Designing a minibinder against ClpS

The target was the ATP-dependent Clp protease adapter protein ClpS, from Actinomycetota.

Target sequence: MATLTITEEKIDTSSLNALDSSWRVVLWNDPINLISYVIFVLRSTFGYSLEKATELTMEVHNHGRSIVSSGKREKAEADAHSLHQFGLWATLEREPA

Starting binder sequence: SMSRAEIIRAFDEESQRRAEPVNAEVDRLLARGGDDLARAVRLKKEAMRRYLEARRRLLEQLQ

In silico complex, binder last:
Amino acid sequence: MATLTITEEKIDTSSLNALDSSWRVVLWNDPINLISYVIFVLRSTFGYSLEKATELTMEVHNHGRSIVSSGKREKAEADAHSLHQFGLWATLEREPA
Amino acid sequence: SMSRAEIIRAFDEESQRRAEPVNAEVDRLLARGGDDLARAVRLKKEAMRRYLEARRRLLEQLQ
């Protein structure tokens, strides 16, 4: 399992207070992903409408990746874990300043 | 001669073609829902595992 870890709690939180929800979950395209399967997973995992899940899936398919969820680190980690349990390729990244 | 990138692209294209029957079965299982959902997930995870393992071996041979 790919691991993205932030271990330093001493990062300047005062200047990042509004950015506490700045972790992004990135879903990556792969050649054996099935569009309907990805749509199903996004709806099941995140409760998205069919329209939203389709939009994100097509973005992954056409552009190679898409941000499918964001939030505080703990939420983003849980979301990435959920996607991994469905066999999808997902990573975490911090939103740039 | 083929570049590393062309070799990898050709491998991924063949992998996609070989995955078509599995993807068709997953699609049918998702449409049925219920107990077939767990089977669809298992088939997808197995297909992904096989693809990633084969791709890793290819990259090792190309290093």

All structures and outcomes below were computed, and none was confirmed by experiment.

1. The first step made the binder edits Gln16→Met and Tyr51→Ile, and predicted affinity was lower. In the starting design, which remained the template, both residues lay against target Pro31, and Tyr51 also met Ile32. The variant could not be placed reliably. Isoleucine may have lacked the reach and flat face of the aromatic ring.

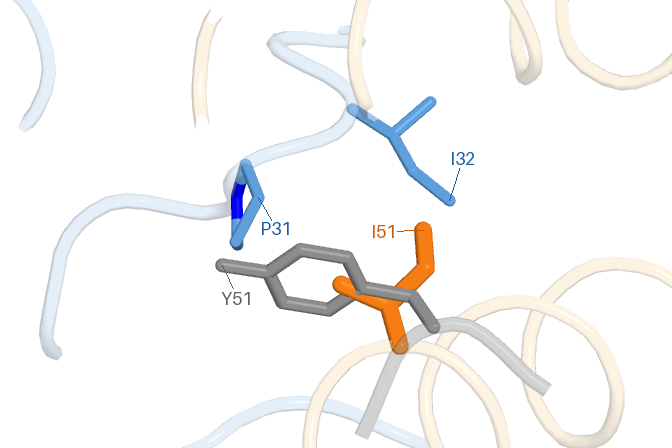
Binder edit Tyr51→Ile beside target Pro31 and Ile32, with the old side chain gray, the new one orange and target residues blue. In every panel, a dashed line is a polar contact in that particular model; only those that persist from model to model count as bonds in the text.

2. Leu30→Asp, Leu37→Tyr and Lys44→Met together were computed to be strongly unfavorable, leaving no dependable pose. Both leucines had touched target Phe40, while Lys44 had hydrogen-bonded to target Asn33 and the Ile32 backbone. Methionine could not donate those bonds, and aspartate probably suited the aromatic surface poorly.

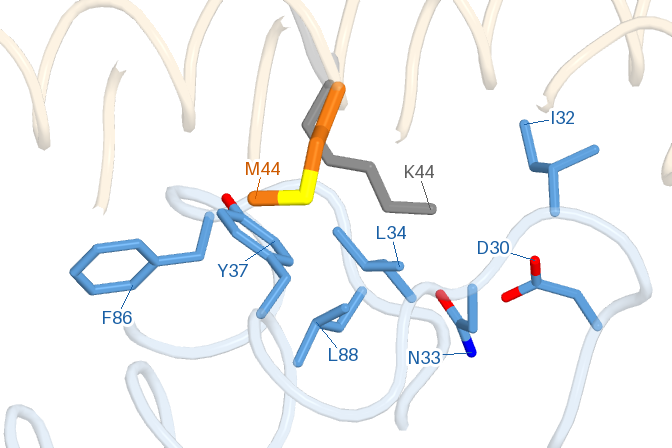
Lys44→Met, overlaid on the template's pose, near target Ile32, Asn33 and Tyr37.

3. With Ala47→Gly and Tyr51→Arg, predicted affinity was much lower and the binder's position uncertain. Ala47 had only grazed target Ile32, but glycine tends to destabilize a helix like this second one. Arginine also replaced the ring covering target Pro31 and Ile32 with a flexible, charged chain. Either edit could have been responsible.

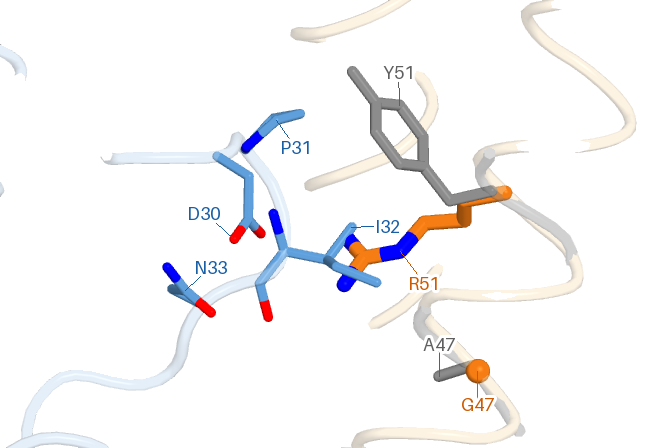
Tyr51→Arg and Ala47→Gly, overlaid on the template's pose, beside target Pro31 and Ile32.

4. The pair Gln16→Glu and Leu30→Ala was predicted to be very harmful, and no trustworthy complex emerged. Glutamate added a charge where Gln16 had met target Pro31. Alanine was probably too short to cover target Tyr37 and Phe40 as Leu30 had.

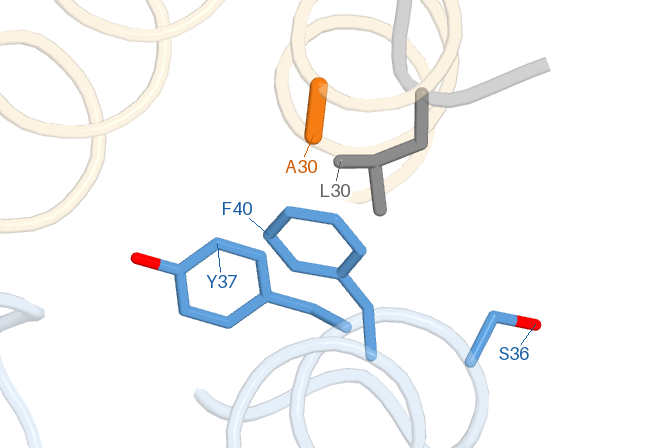
Leu30→Ala beside target Ser36, Tyr37 and Phe40.

5. Leu30→Tyr, Val41→Tyr and Ala47→Met were computed to be highly unfavorable. All three enlarged side chains that faced the target: Leu30 at Tyr37 and Phe40, Val41 at Phe86, and Ala47 near Ile32. Crowding was a plausible cause, though the pose was too uncertain to show it.

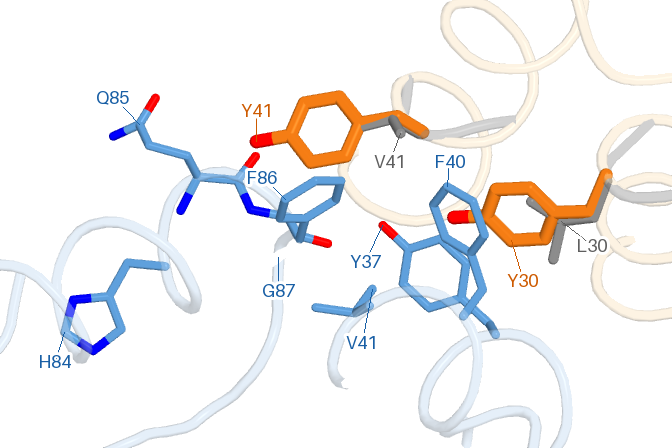
Leu30→Tyr and Val41→Tyr, overlaid on the template's pose, near target Tyr37, Phe40 and Phe86.

6. After Ala10→Arg and Met48→Asn, predicted affinity was much higher, and this variant became the template. Position 10, in the first helix, had no lasting target contact before or after. Met48 had rested against target Asp30 and Ile32; Asn48 kept Ile32 and hydrogen-bonded to the Gly87 backbone. The binder shifted, bringing its Leu30 to target Ser36 and its Val41 to Phe40, although its Lys44 lost the bond to Asn33. A short amide seemed to suit this loop backbone, but neither edit was tested alone.

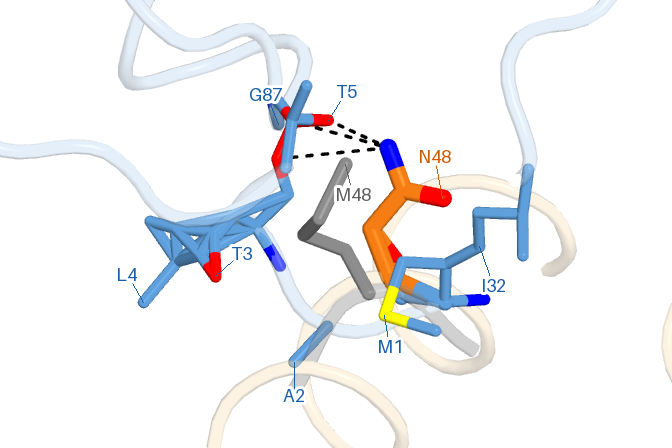
Met48→Asn with target Ile32, Gly87 and the N-terminal residues.

7. Asn23→Gln with Arg49→Tyr was predicted to be very harmful. In the template, Asn23 hydrogen-bonded to the backbone of target Ile32 and leaned on Leu34. The longer glutamine lost that bond and only brushed target Asn33 and Leu34, and the binder moved. Since position 49 made no stable contact either way, amide length at 23 was the likelier explanation.

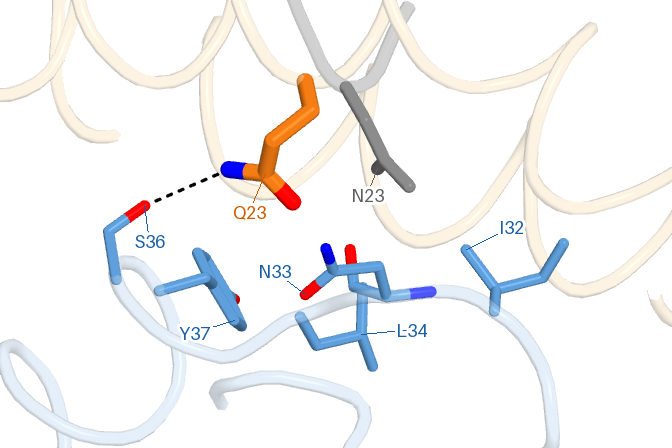
Asn23→Gln beside target Ile32, Asn33 and Leu34.

8. Predicted affinity was far lower with Gln16→Lys, Asp27→Thr and Lys44→Glu, and no credible pose was found. Each replaced a hydrogen-bonding residue: Gln16 had bonded to the backbone of target Pro31, Asp27 to Ser36, and Lys44 to the backbone of Ile32. Glutamate could not stand in for lysine as a donor to a backbone carbonyl.

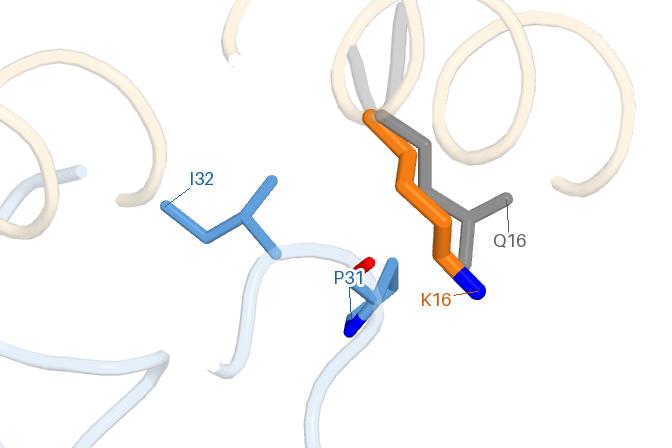
Gln16→Lys, overlaid on the template's pose, beside target Pro31 and Ile32.

9. Ala19→Gln and Leu52→Trp were computed to be favorable, and both entered the template. Gln19 touched target Ile32, as alanine had. Leu52 had made no consistent contact, whereas Trp52 reached target Asp30 and Trp89 and hydrogen-bonded to the Gly87 backbone. The large indole, with its NH donor, probably helped by extending the interface, even though the pose shifted and binder Lys45 left target Gln85.

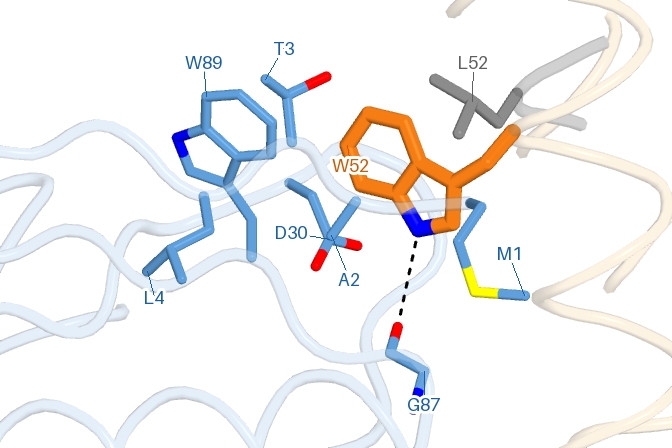
Leu52→Trp with target Asp30, Gly87 and Trp89.

10. Gln16→Ala and Gln61→Ala were predicted to be harmless, with no clear gain, so the template stayed. Gln16 had lain against target Pro31, while Ala16 only skimmed Pro31 and Ile32. Position 61 had no persistent contact in either form. Neither glutamine appeared essential in this template.

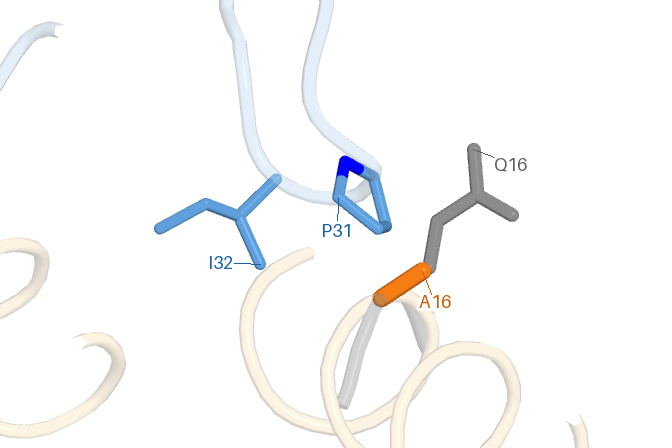
Gln16→Ala beside target Pro31 and Ile32.

11. Asp27→Glu and Ala31→Arg gave lower predicted affinity. Asp27 had hydrogen-bonded to target Ser36 and touched Leu34; glutamate kept the charge but hardly met either, suggesting that length mattered. Position 31 stayed off the interface. Elsewhere, binder Lys45 regained target Gln85, while binder Trp52 lost its bond to Gly87.

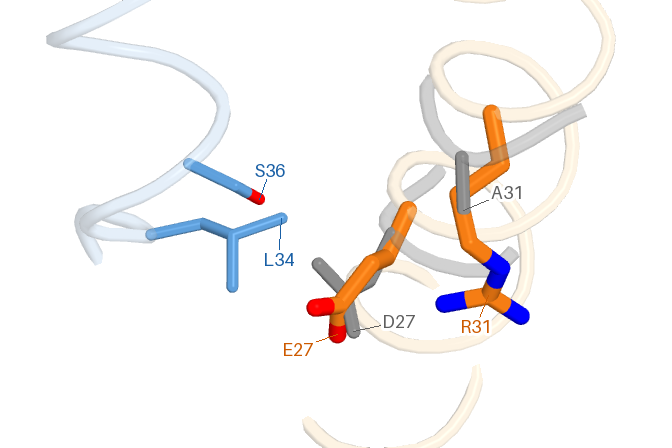
Asp27→Glu and Ala31→Arg, with target Leu34 and Ser36.

12. The edits Gln19→Trp and Lys44→Leu were computed to be strongly unfavorable, and the binder could not be positioned with confidence. Leucine was nonpolar enough for target Tyr37, which Lys44 had touched, but could not replace the bond to the Ile32 backbone. Tryptophan may also have crowded Ile32.

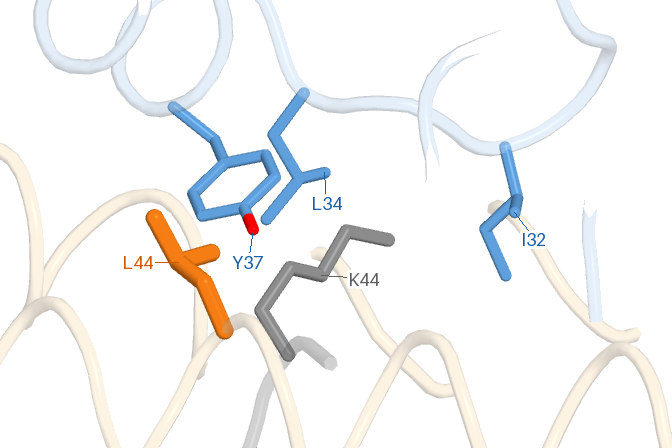
Lys44→Leu near target Ile32, Leu34 and Tyr37.

13. Gln19→Val together with Asn23→Val was predicted to be very harmful. The valines preserved the contacts with target Ile32 and Leu34, respectively, but Val23 could not hydrogen-bond to the Ile32 backbone, and binder Lys44 lost its own bond there. New contacts from binder Gln16 to target Asn33 did not compensate. As in step 7, the result suggested that the Asn23 bond mattered.

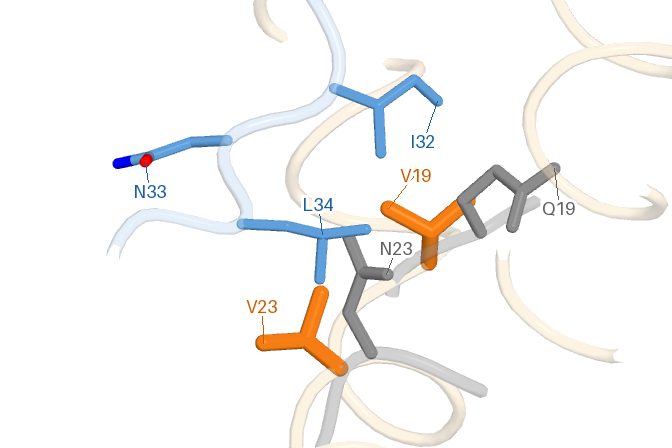
Asn23→Val and Gln19→Val beside target Ile32, Asn33 and Leu34.

14. With Asp27→His and Asn48→Met, predicted affinity was much lower. His27 kept a hydrogen bond to target Ser36 but lost Leu34. Met48 touched target Gly87 and Leu88 without asparagine's bond to the Gly87 backbone, and binder Trp52 lost its bond there too. This was consistent with a polar role for position 48, although histidine may have shared the cost.

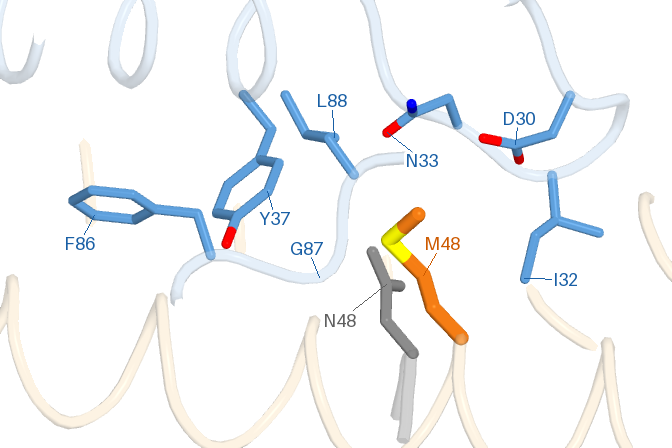
Asn48→Met near target Ile32, Gly87 and Leu88.

15. Leu30→Met and Asn48→Trp were computed to be highly unfavorable. Met30 retained leucine's contacts with target Ser36, Tyr37 and Phe40. Trp48 gave up target Ile32 and Gly87 for a hydrogen bond to Asp30, which binder Trp52 no longer touched. The larger change at 48 was the more likely cause.

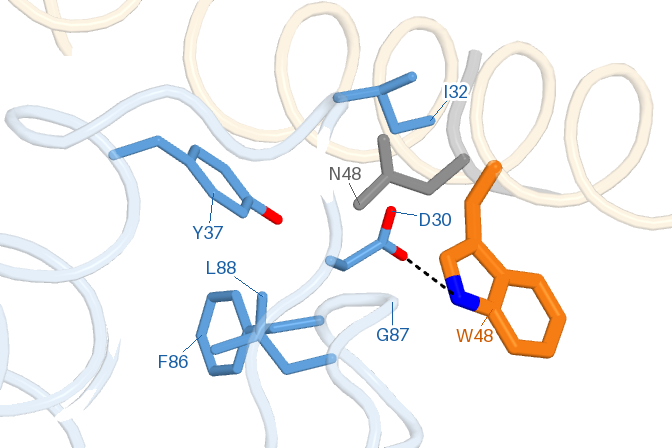
Asn48→Trp near target Asp30, Ile32 and Gly87.

16. Predicted affinity was far lower after Lys44→Asp and Glu53→Asp, with no reliable pose. Glu53 had made no lasting target contact, which pointed to position 44. Aspartate offered neither a donor for the backbone of target Ile32 nor a long chain to lie against Tyr37.

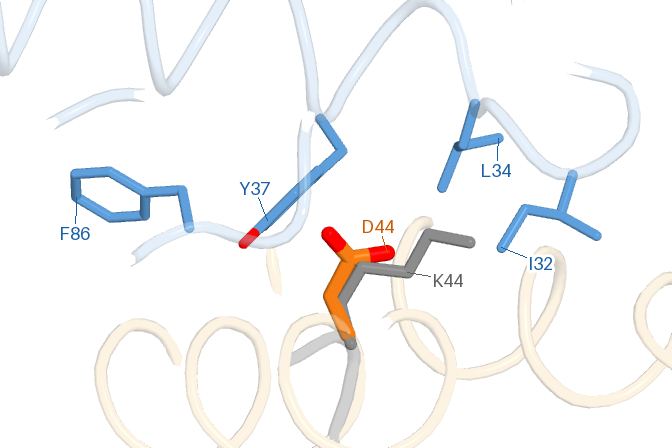
Lys44→Asp, overlaid on the template's pose, near target Ile32 and Tyr37.

17. Gln16→Ala, Leu43→Ala and Lys45→Ile were predicted to be helpful, and all were carried forward. Ala16 again only grazed target Pro31 and Ile32, and position 43 remained off the interface. Ile45 met target Phe86 as lysine had, perhaps offering the ring a better nonpolar partner. Binder Lys44 and Asn48 gained hydrogen bonds to target Asn33, and Asn48 also bonded to the Phe86 backbone, though some contacts with Leu34, Tyr37 and Phe40 were lost. Step 10 suggested that Ala16 contributed little, but the other two edits could not be separated.

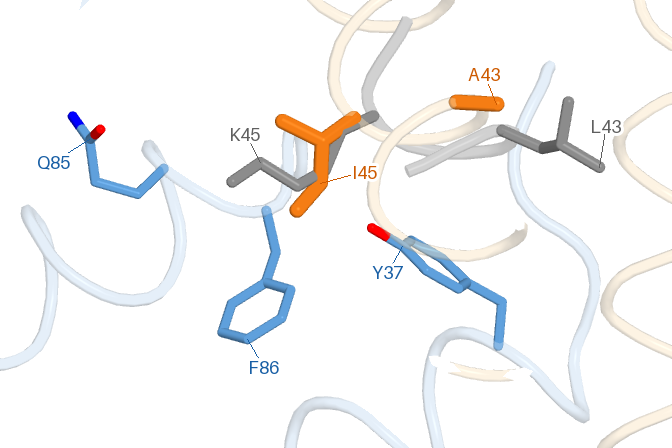
Lys45→Ile and Leu43→Ala, with target Tyr37, Gln85 and Phe86.

The design from step 17 was the best overall, with a confidently modelled interface and much higher predicted affinity than the start. It carried Ala10→Arg, Gln16→Ala, Ala19→Gln, Leu43→Ala, Lys45→Ile, Met48→Asn and Leu52→Trp.

Final binder sequence: SMSRAEIIRRFDEESARRQEPVNAEVDRLLARGGDDLARAVRAKIEANRRYWEARRRLLEQLQ

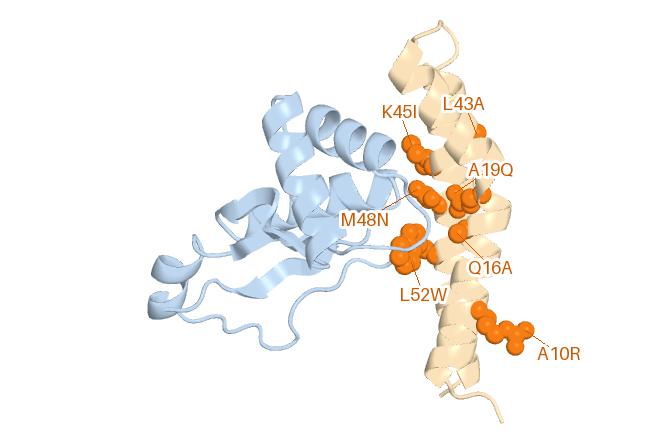
The final complex, with the target pale blue, the binder pale orange and side chains that differed from the start as orange spheres.

Since every step combined edits, preferences at single positions remained inferences. The predictions favored hydrogen-bonding side chains of the right length along the target's loops: binder Asn23 and Lys44 for the Ile32 backbone, Lys44 and Asn48 for Asn33, and Asn48 for the backbone around Phe86 and Gly87. The short binder Asp27 suited target Ser36, in the nearby helix.

Around these bonds, the predictions favored aromatic binder residues at Tyr51, over target Pro31 and Ile32, and at Trp52, reaching Asp30, Gly87 and Trp89. Aliphatic side chains suited the target's phenylalanines, with binder Leu30 and Val41 at Phe40 and Ile45 at Phe86. Binder position 16 tolerated alanine.

The predictions argued against acidic or nonpolar replacements for binder Lys44, longer side chains at 23 and 27, valine at 23, and bulky hydrophobic residues at 48. Every variant that replaced binder Leu30 or Tyr51 also fared worse.